Nanobody substitutions against an actinomycete peptidoglycan-binding membrane protein

The surface this nanobody covers is a helical stretch and its neighbouring loops, with a mixture of charged, polar and nonpolar side chains. It belongs to the target, a peptidoglycan-binding membrane protein from Actinomycetes, of which the sequence here may be a single domain.

Target sequence: MLRRGSEGAEVVELELRLTQVGLYSRKAAGHYDEGVEDAVAAYQWQRGVQVAEHGVYDLVTRERLESETSQP

Starting nanobody: QVQLQESGGGLVQAGGSLRLSCTTSGFSVDPPFESWFRQAPGEEREFVGRIIVGGLYTRYADSVKGRFTISRDNAKNTFYLQMNSLKTEDTAVYYCAASDDFGRDYYWGQGTQVTVSS

The predicted pose of the binder on its target:
């Protein structure tokens, strides 16, 4: 689970996968900031992912995003 | 084709309220990021707030948090900025913006002037 304030390689992977689905064009810097949070929320809305907290990269969101993207 | 049009700007006394509207047209699919920005004379355009289309997710700049609220009427392709407890420092040209992609490809409105007098 990743959220606002998370950082590191898992965040870089998230950013690159969000780029693949067309929701994120910023440099993948590995910081889960407000931009990453907003892009995750947009993804959850677009895909109809049922989540406890919008903008949080939970296991359900991760499984869905990984199912439609290639490992960067 | 794609157009955003602001309305509702004007002159208002400090402490007052004003509601801005942004009507969107020409999108084949509703863009997920709908935002408000503002620009005072001699300053850079600054972020005011954003709503994720169709969701309850909103984000605000610290300077307006608790005073401004963004909402959307999906049936009218219109999103709003409700401004309460206005201050003279809120005086600016307000722009609506929409984007398919965070950080790129913003579509901009023409801007509407908001002037807050003491």

All structures and binding outcomes here come from computation, and none has been measured. Residues are numbered sequentially along each chain, without an antibody numbering scheme. Every substitution is in the binder, and each is made on, and compared with, the best design so far.

Trial 1. What does D101N, in CDR3, do?

Prediction: The variant is about level by the score. The aspartate lies against target L23 and Y24 and hydrogen-bonds to S25 and the backbone of Y24 and S25. Asparagine keeps all this and adds a bond to the backbone of target G22, so the negative charge seems dispensable. The binder keeps D101.

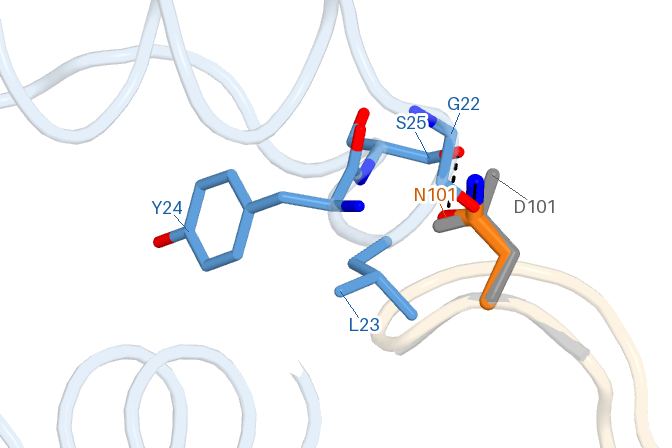
D101N beside target G22, L23, Y24 and S25, with the old side chain gray, the new one orange and target residues blue. These views use one predicted model apiece and draw its polar contacts as dashes; the text counts only contacts that most of the models share.

Trial 2. How does R59Q, in CDR2, fare?

Prediction: It is predicted to bind far more weakly. Arginine rests against target E34 and forms a salt bridge with D38. The variant cannot be placed reliably on the target, but neutral glutamine could not make that bridge, which probably matters on this acidic patch.

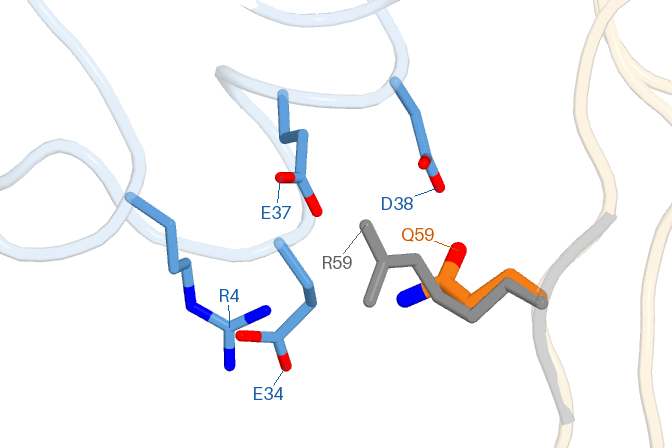
R59Q laid onto the earlier design's pose, near target R4, E34, E37 and D38.

Trial 3. What follows from G54I, in the same loop?

Prediction: The design is inferior by the score. Glycine only grazes target W45, and the variant's position is uncertain. A branched side chain may crowd the loop or restrict its backbone, though the contacts do not settle this.

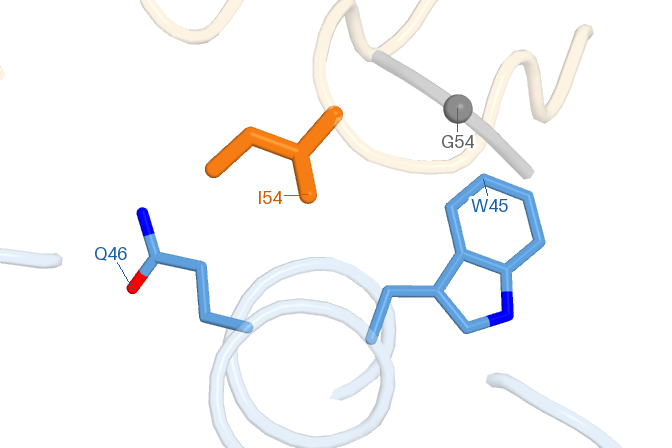
G54I beside target W45 and Q46.

Trial 4. What happens with R50Y, in CDR2?

Prediction: Binding is expected to be far weaker. Like binder R59, this arginine forms a salt bridge with target D38. No dependable pose emerges with tyrosine, whose uncharged ring is presumably a poor replacement opposite a carboxylate.

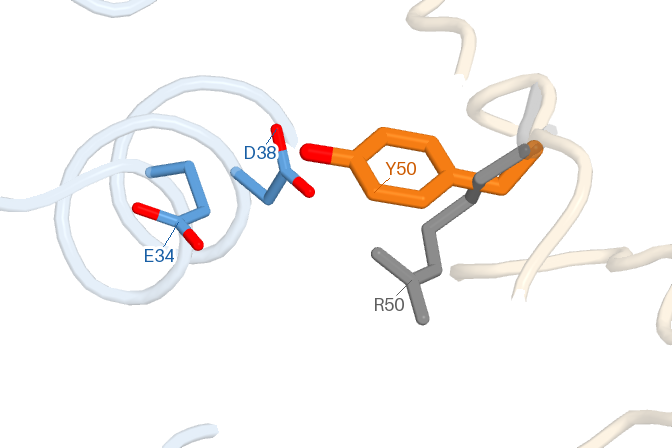
R50Y laid onto the earlier design's pose, near target E34 and D38.

Trial 5. And F33V, in CDR1?

Prediction: This variant is far inferior by the score. Phenylalanine covers target L23, D38, A39 and A42, reaching both loop and helix. Valine gives no trustworthy pose and is probably too short to span this largely nonpolar patch.

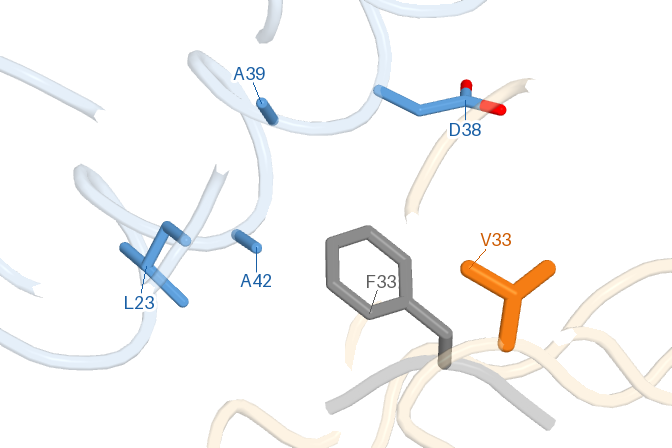
F33V among target L23, D38, A39 and A42.

Trial 6. What does the neighbouring substitution P32E do?

Prediction: It is predicted to bind far more weakly. Proline makes only glancing contact with target L23, A42 and Q46, and the variant's placement is unresolved. Its ring may hold CDR1 in shape, while glutamate would also bring a charge near nonpolar surface.

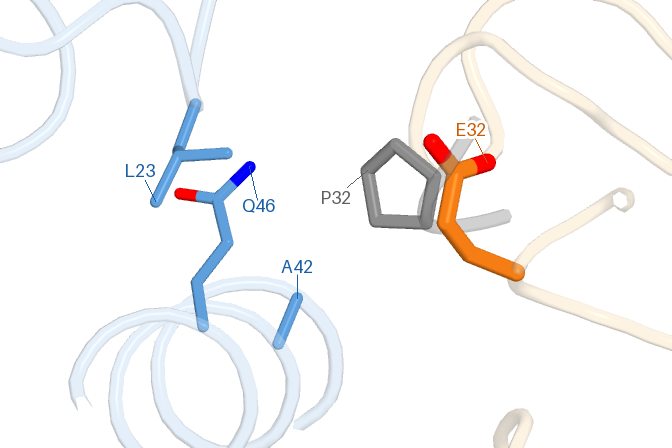
P32E near target L23, A42 and Q46.

Trial 7. How about P32N?

Prediction: It is inferior by the score, though by less than glutamate. Again there is no reliable pose to inspect. The two results suggest one cost for losing proline and another for adding a longer, charged side chain.

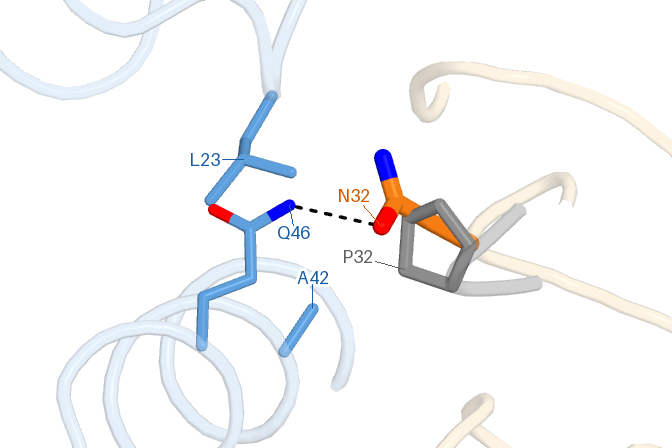
P32N near target L23, A42 and Q46.

Trial 8. What comes of R59K?

Prediction: The variant is predicted to bind more weakly, and its fit against target E34 and D38 is uncertain. Lysine costs less than glutamine did, so positive charge probably helps. Arginine's flat guanidinium group, able to donate several hydrogen bonds, appears to offer something more.

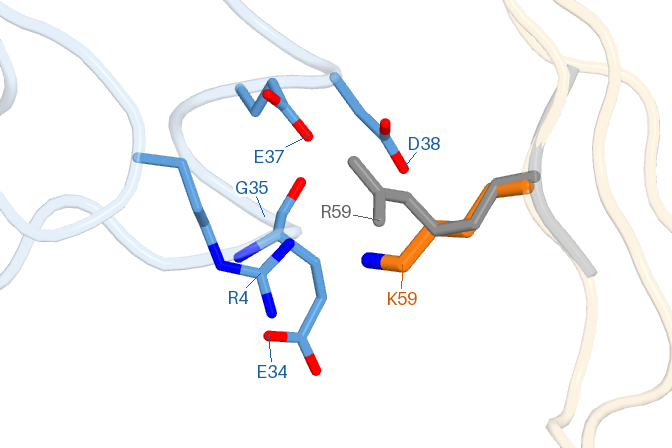
R59K laid onto the earlier design's pose, near target R4, E34, G35, E37 and D38.

Trial 9. Where does G55W, in CDR2, leave the design?

Prediction: It is essentially unchanged by the score. Glycine just brushes target W45, whereas tryptophan lies against both W45 and H54. Meanwhile binder I52 loses contact with target A41, perhaps cancelling the gain. G55 stays.

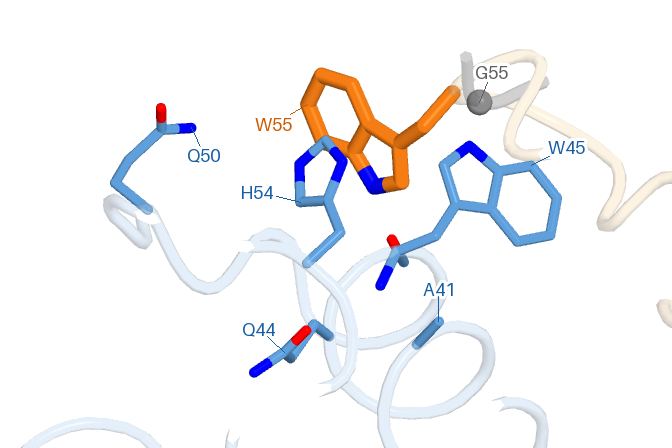
G55W with target A41, Q44, W45, Q50 and H54.

Trial 10. What is the effect of V53M, also in CDR2?

Prediction: It is predicted to bind about as tightly as before. Methionine keeps valine's backbone hydrogen bond to target W45 and adds packing there, while binder Y57 loses its packing against target E37. The exchange is not carried forward.

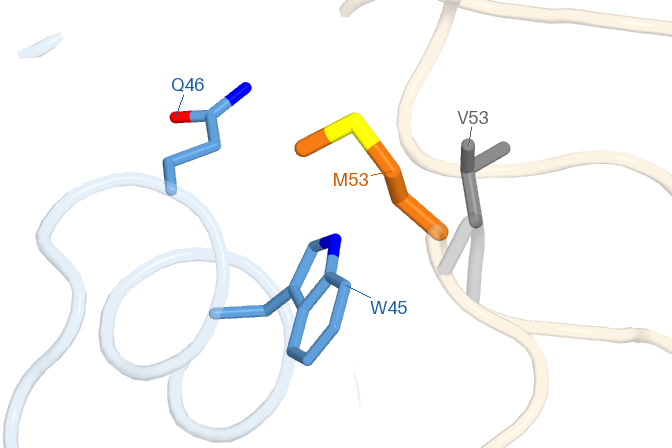
V53M beside target W45 and Q46.

Trial 11. How does R50H compare?

Prediction: It is inferior by the score, with no well-defined pose. Histidine is shorter than arginine and mostly neutral, so it is unlikely to preserve the salt bridge to target D38. The contacts do not explain why it costs less than tyrosine.

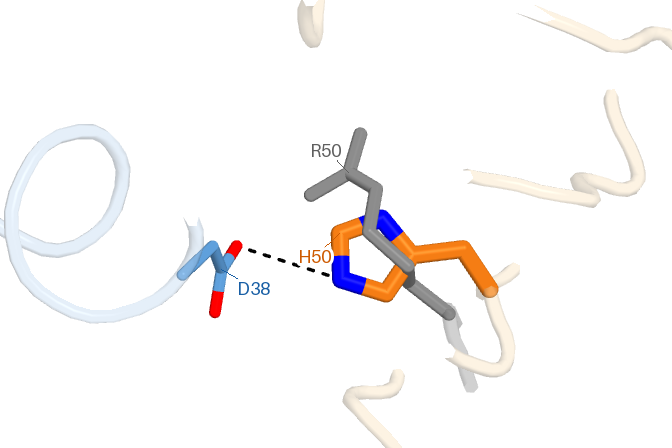
R50H beside target D38.

Trial 12. What does V53G do?

Prediction: It is predicted to bind more tightly, and replaces the starting nanobody as the best design so far. The backbone hydrogen bond to target W45 survives, and binder P32 now meets W45 too. Removing the side chain may let CDR1 settle closer to that ring.

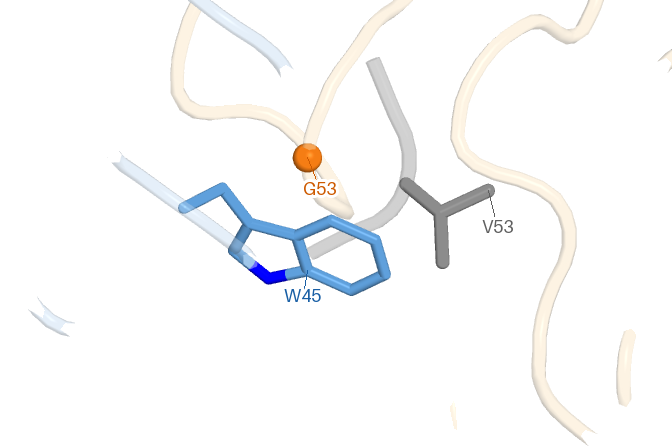
V53G beside target W45.

Trial 13. With G53 in the binder, what happens on making P32V?

Prediction: The variant is inferior by the score. Proline here contacts target L23 and W45, but valine reaches only W45. Binder F33 also loses target A39, and binder R59 loses a salt bridge to target E37, although it escapes the like charge of target R4. Even a nonpolar replacement seems to unsettle the interface.

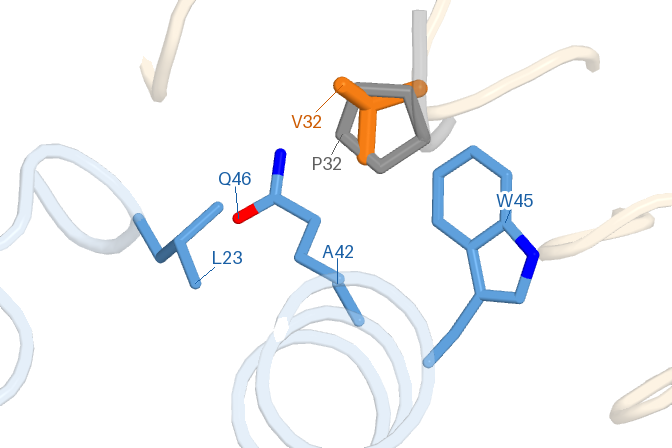
P32V with target L23, A42, W45 and Q46.

Trial 14. How does F102V, in CDR3, turn out?

Prediction: It is superior by the score and is carried forward. Phenylalanine pairs its backbone with those of target L23 and S25 and contacts Y24, R26, G35 and D38. Valine drops the S25 bond and trades D38 for A39. Binder F33 gains contact with target L23, though the binder loses R59's bridge to target E37 and D101's bond to the target Y24 backbone. A compact nonpolar residue may simply sit better between loop and helix.

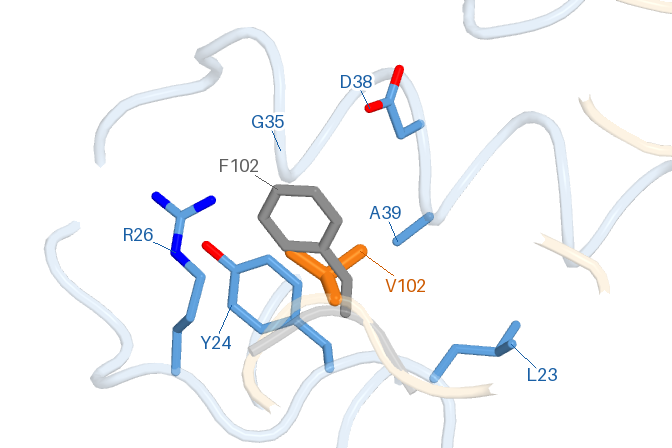
F102V among target L23, Y24, R26, G35, D38 and A39.

Trial 15. What about G53M in this setting?

Prediction: It is predicted to bind more weakly. Methionine keeps the backbone bond and adds packing against target W45, with further gains at binder Y57 and V102. However, binder I52 parts from target D38, and binder L56 from target W45. Methionine earlier matched valine, and both trail glycine, suggesting that a side chain here hinders its neighbours.

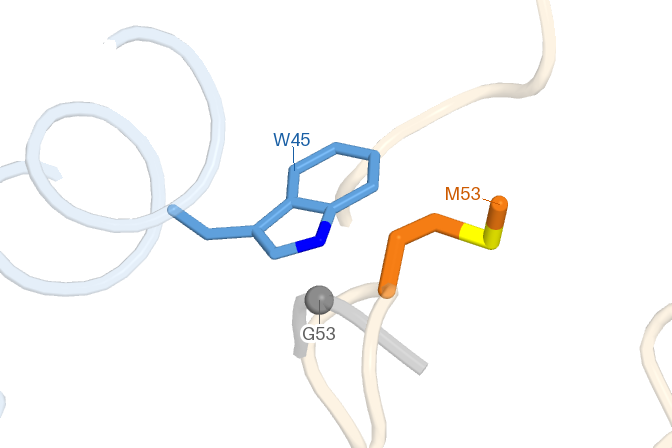
G53M beside target W45.

Trial 16. What does L56W, in CDR2, bring?

Prediction: The variant is predicted to bind more tightly and becomes the best design so far. Leucine touches target W45 and H54. Tryptophan extends this to A41 and Q44, and its backbone hydrogen-bonds to H54. Binder Y57 gains packing against target D38, and binder V102 and R104 gain backbone bonds to target S25. The broad ring's coverage plausibly helps outweigh two losses, binder I52's contact with target A41 and binder G53's bond to target W45.

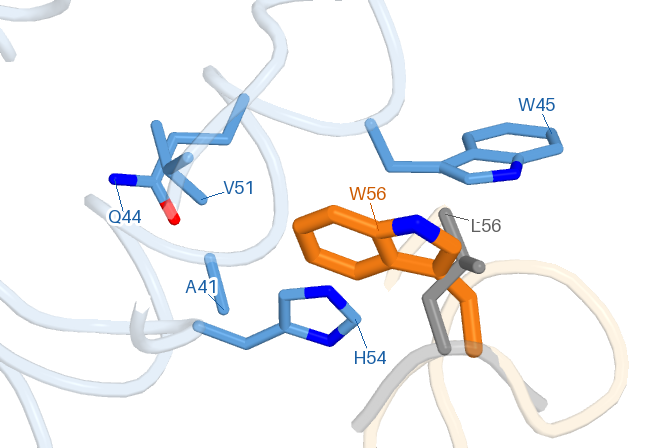
L56W with target A41, Q44, W45, V51 and H54.

Trial 17. How does F33Y fare?

Prediction: It is inferior by the score. Tyrosine keeps phenylalanine's contacts and adds a hydrogen bond to the backbone of target L23. Yet bonds from binder Y57 to target D38 and binder R104 to target S25 disappear, as does binder V102's contact with target A39. Accommodating the hydroxyl may cost more than its bond returns.

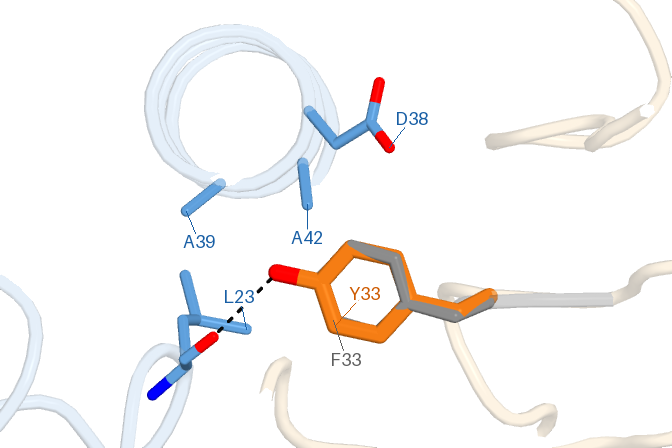
F33Y among target L23, D38, A39 and A42.

Trial 18. What follows from G103N, in CDR3?

Prediction: It is superior by the score and is kept. Glycine scarcely reaches target S25 and R26, while asparagine lies along Y24, S25 and R26 and hydrogen-bonds to the S25 backbone. Binder P32 also gains target A42. Binder D101 lets go of target L23, and binder V102 of target S25 and R26, so the amide seems to take over part of the hold on this loop.

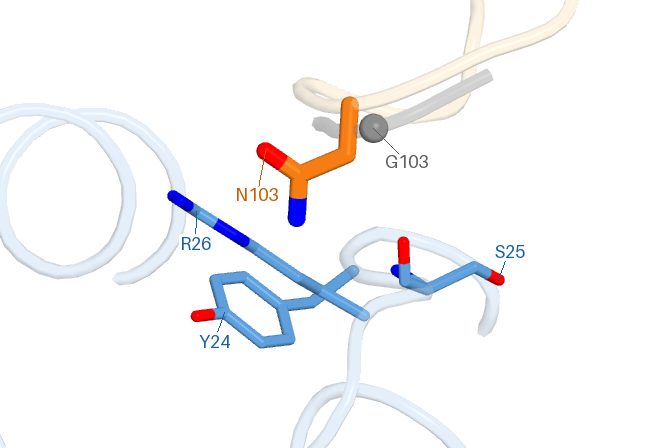
G103N beside target Y24, S25 and R26.

Trial 19. What does V102K do?

Prediction: It is predicted to bind far more weakly. Valine pairs its backbone with target L23 and nestles against Y24 and G35, whereas lysine merely skims G22 and S25. Binder P32 shifts from target A42 to L23, and binder R59 and D101 lose packing against target D38 and Y24, respectively. A long, charged side chain probably cannot occupy this snug site.

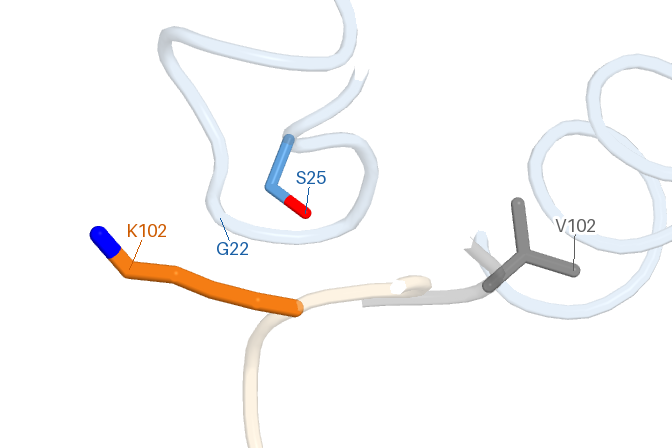
V102K near target G22 and S25, with the old binder laid onto the new pose.

The best design overall is that of trial 18, which carries V53G, L56W, F102V and G103N. It is far superior to the start by the score, and its interface is modelled with confidence.

Final nanobody: QVQLQESGGGLVQAGGSLRLSCTTSGFSVDPPFESWFRQAPGEEREFVGRIIGGGWYTRYADSVKGRFTISRDNAKNTFYLQMNSLKTEDTAVYYCAASDDVNRDYYWGQGTQVTVSS

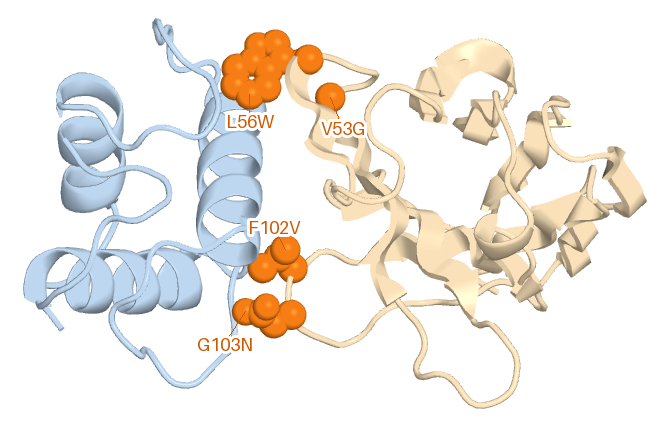
The whole final complex, with the target pale blue, the binder pale orange and side chains that differ from the start as orange spheres.

What, then, does this target want from a binder? At the acidic part of the target helix, the predictions favor arginines at binder positions 50 and 59, both bridging to target D38, with binder Y57 hydrogen-bonding alongside. Over target L23, A39 and A42, they favor phenylalanine at binder position 33, with proline before it. Around target W45 and H54, they favor a broad tryptophan ring at binder position 56 and glycines at 53 and 54. Along the target loop from L23 to R26, they favor a compact, nonpolar valine at binder position 102 between short polar residues: aspartate or asparagine at 101, and asparagine at 103.

The predictions disfavor replacing either arginine or the proline, shrinking binder F33 or giving it a hydroxyl, adding bulk at binder positions 53 or 54, and placing lysine at 102. An added contact is best judged together with what its neighbours lose, since several variants gain one without being predicted to bind more tightly.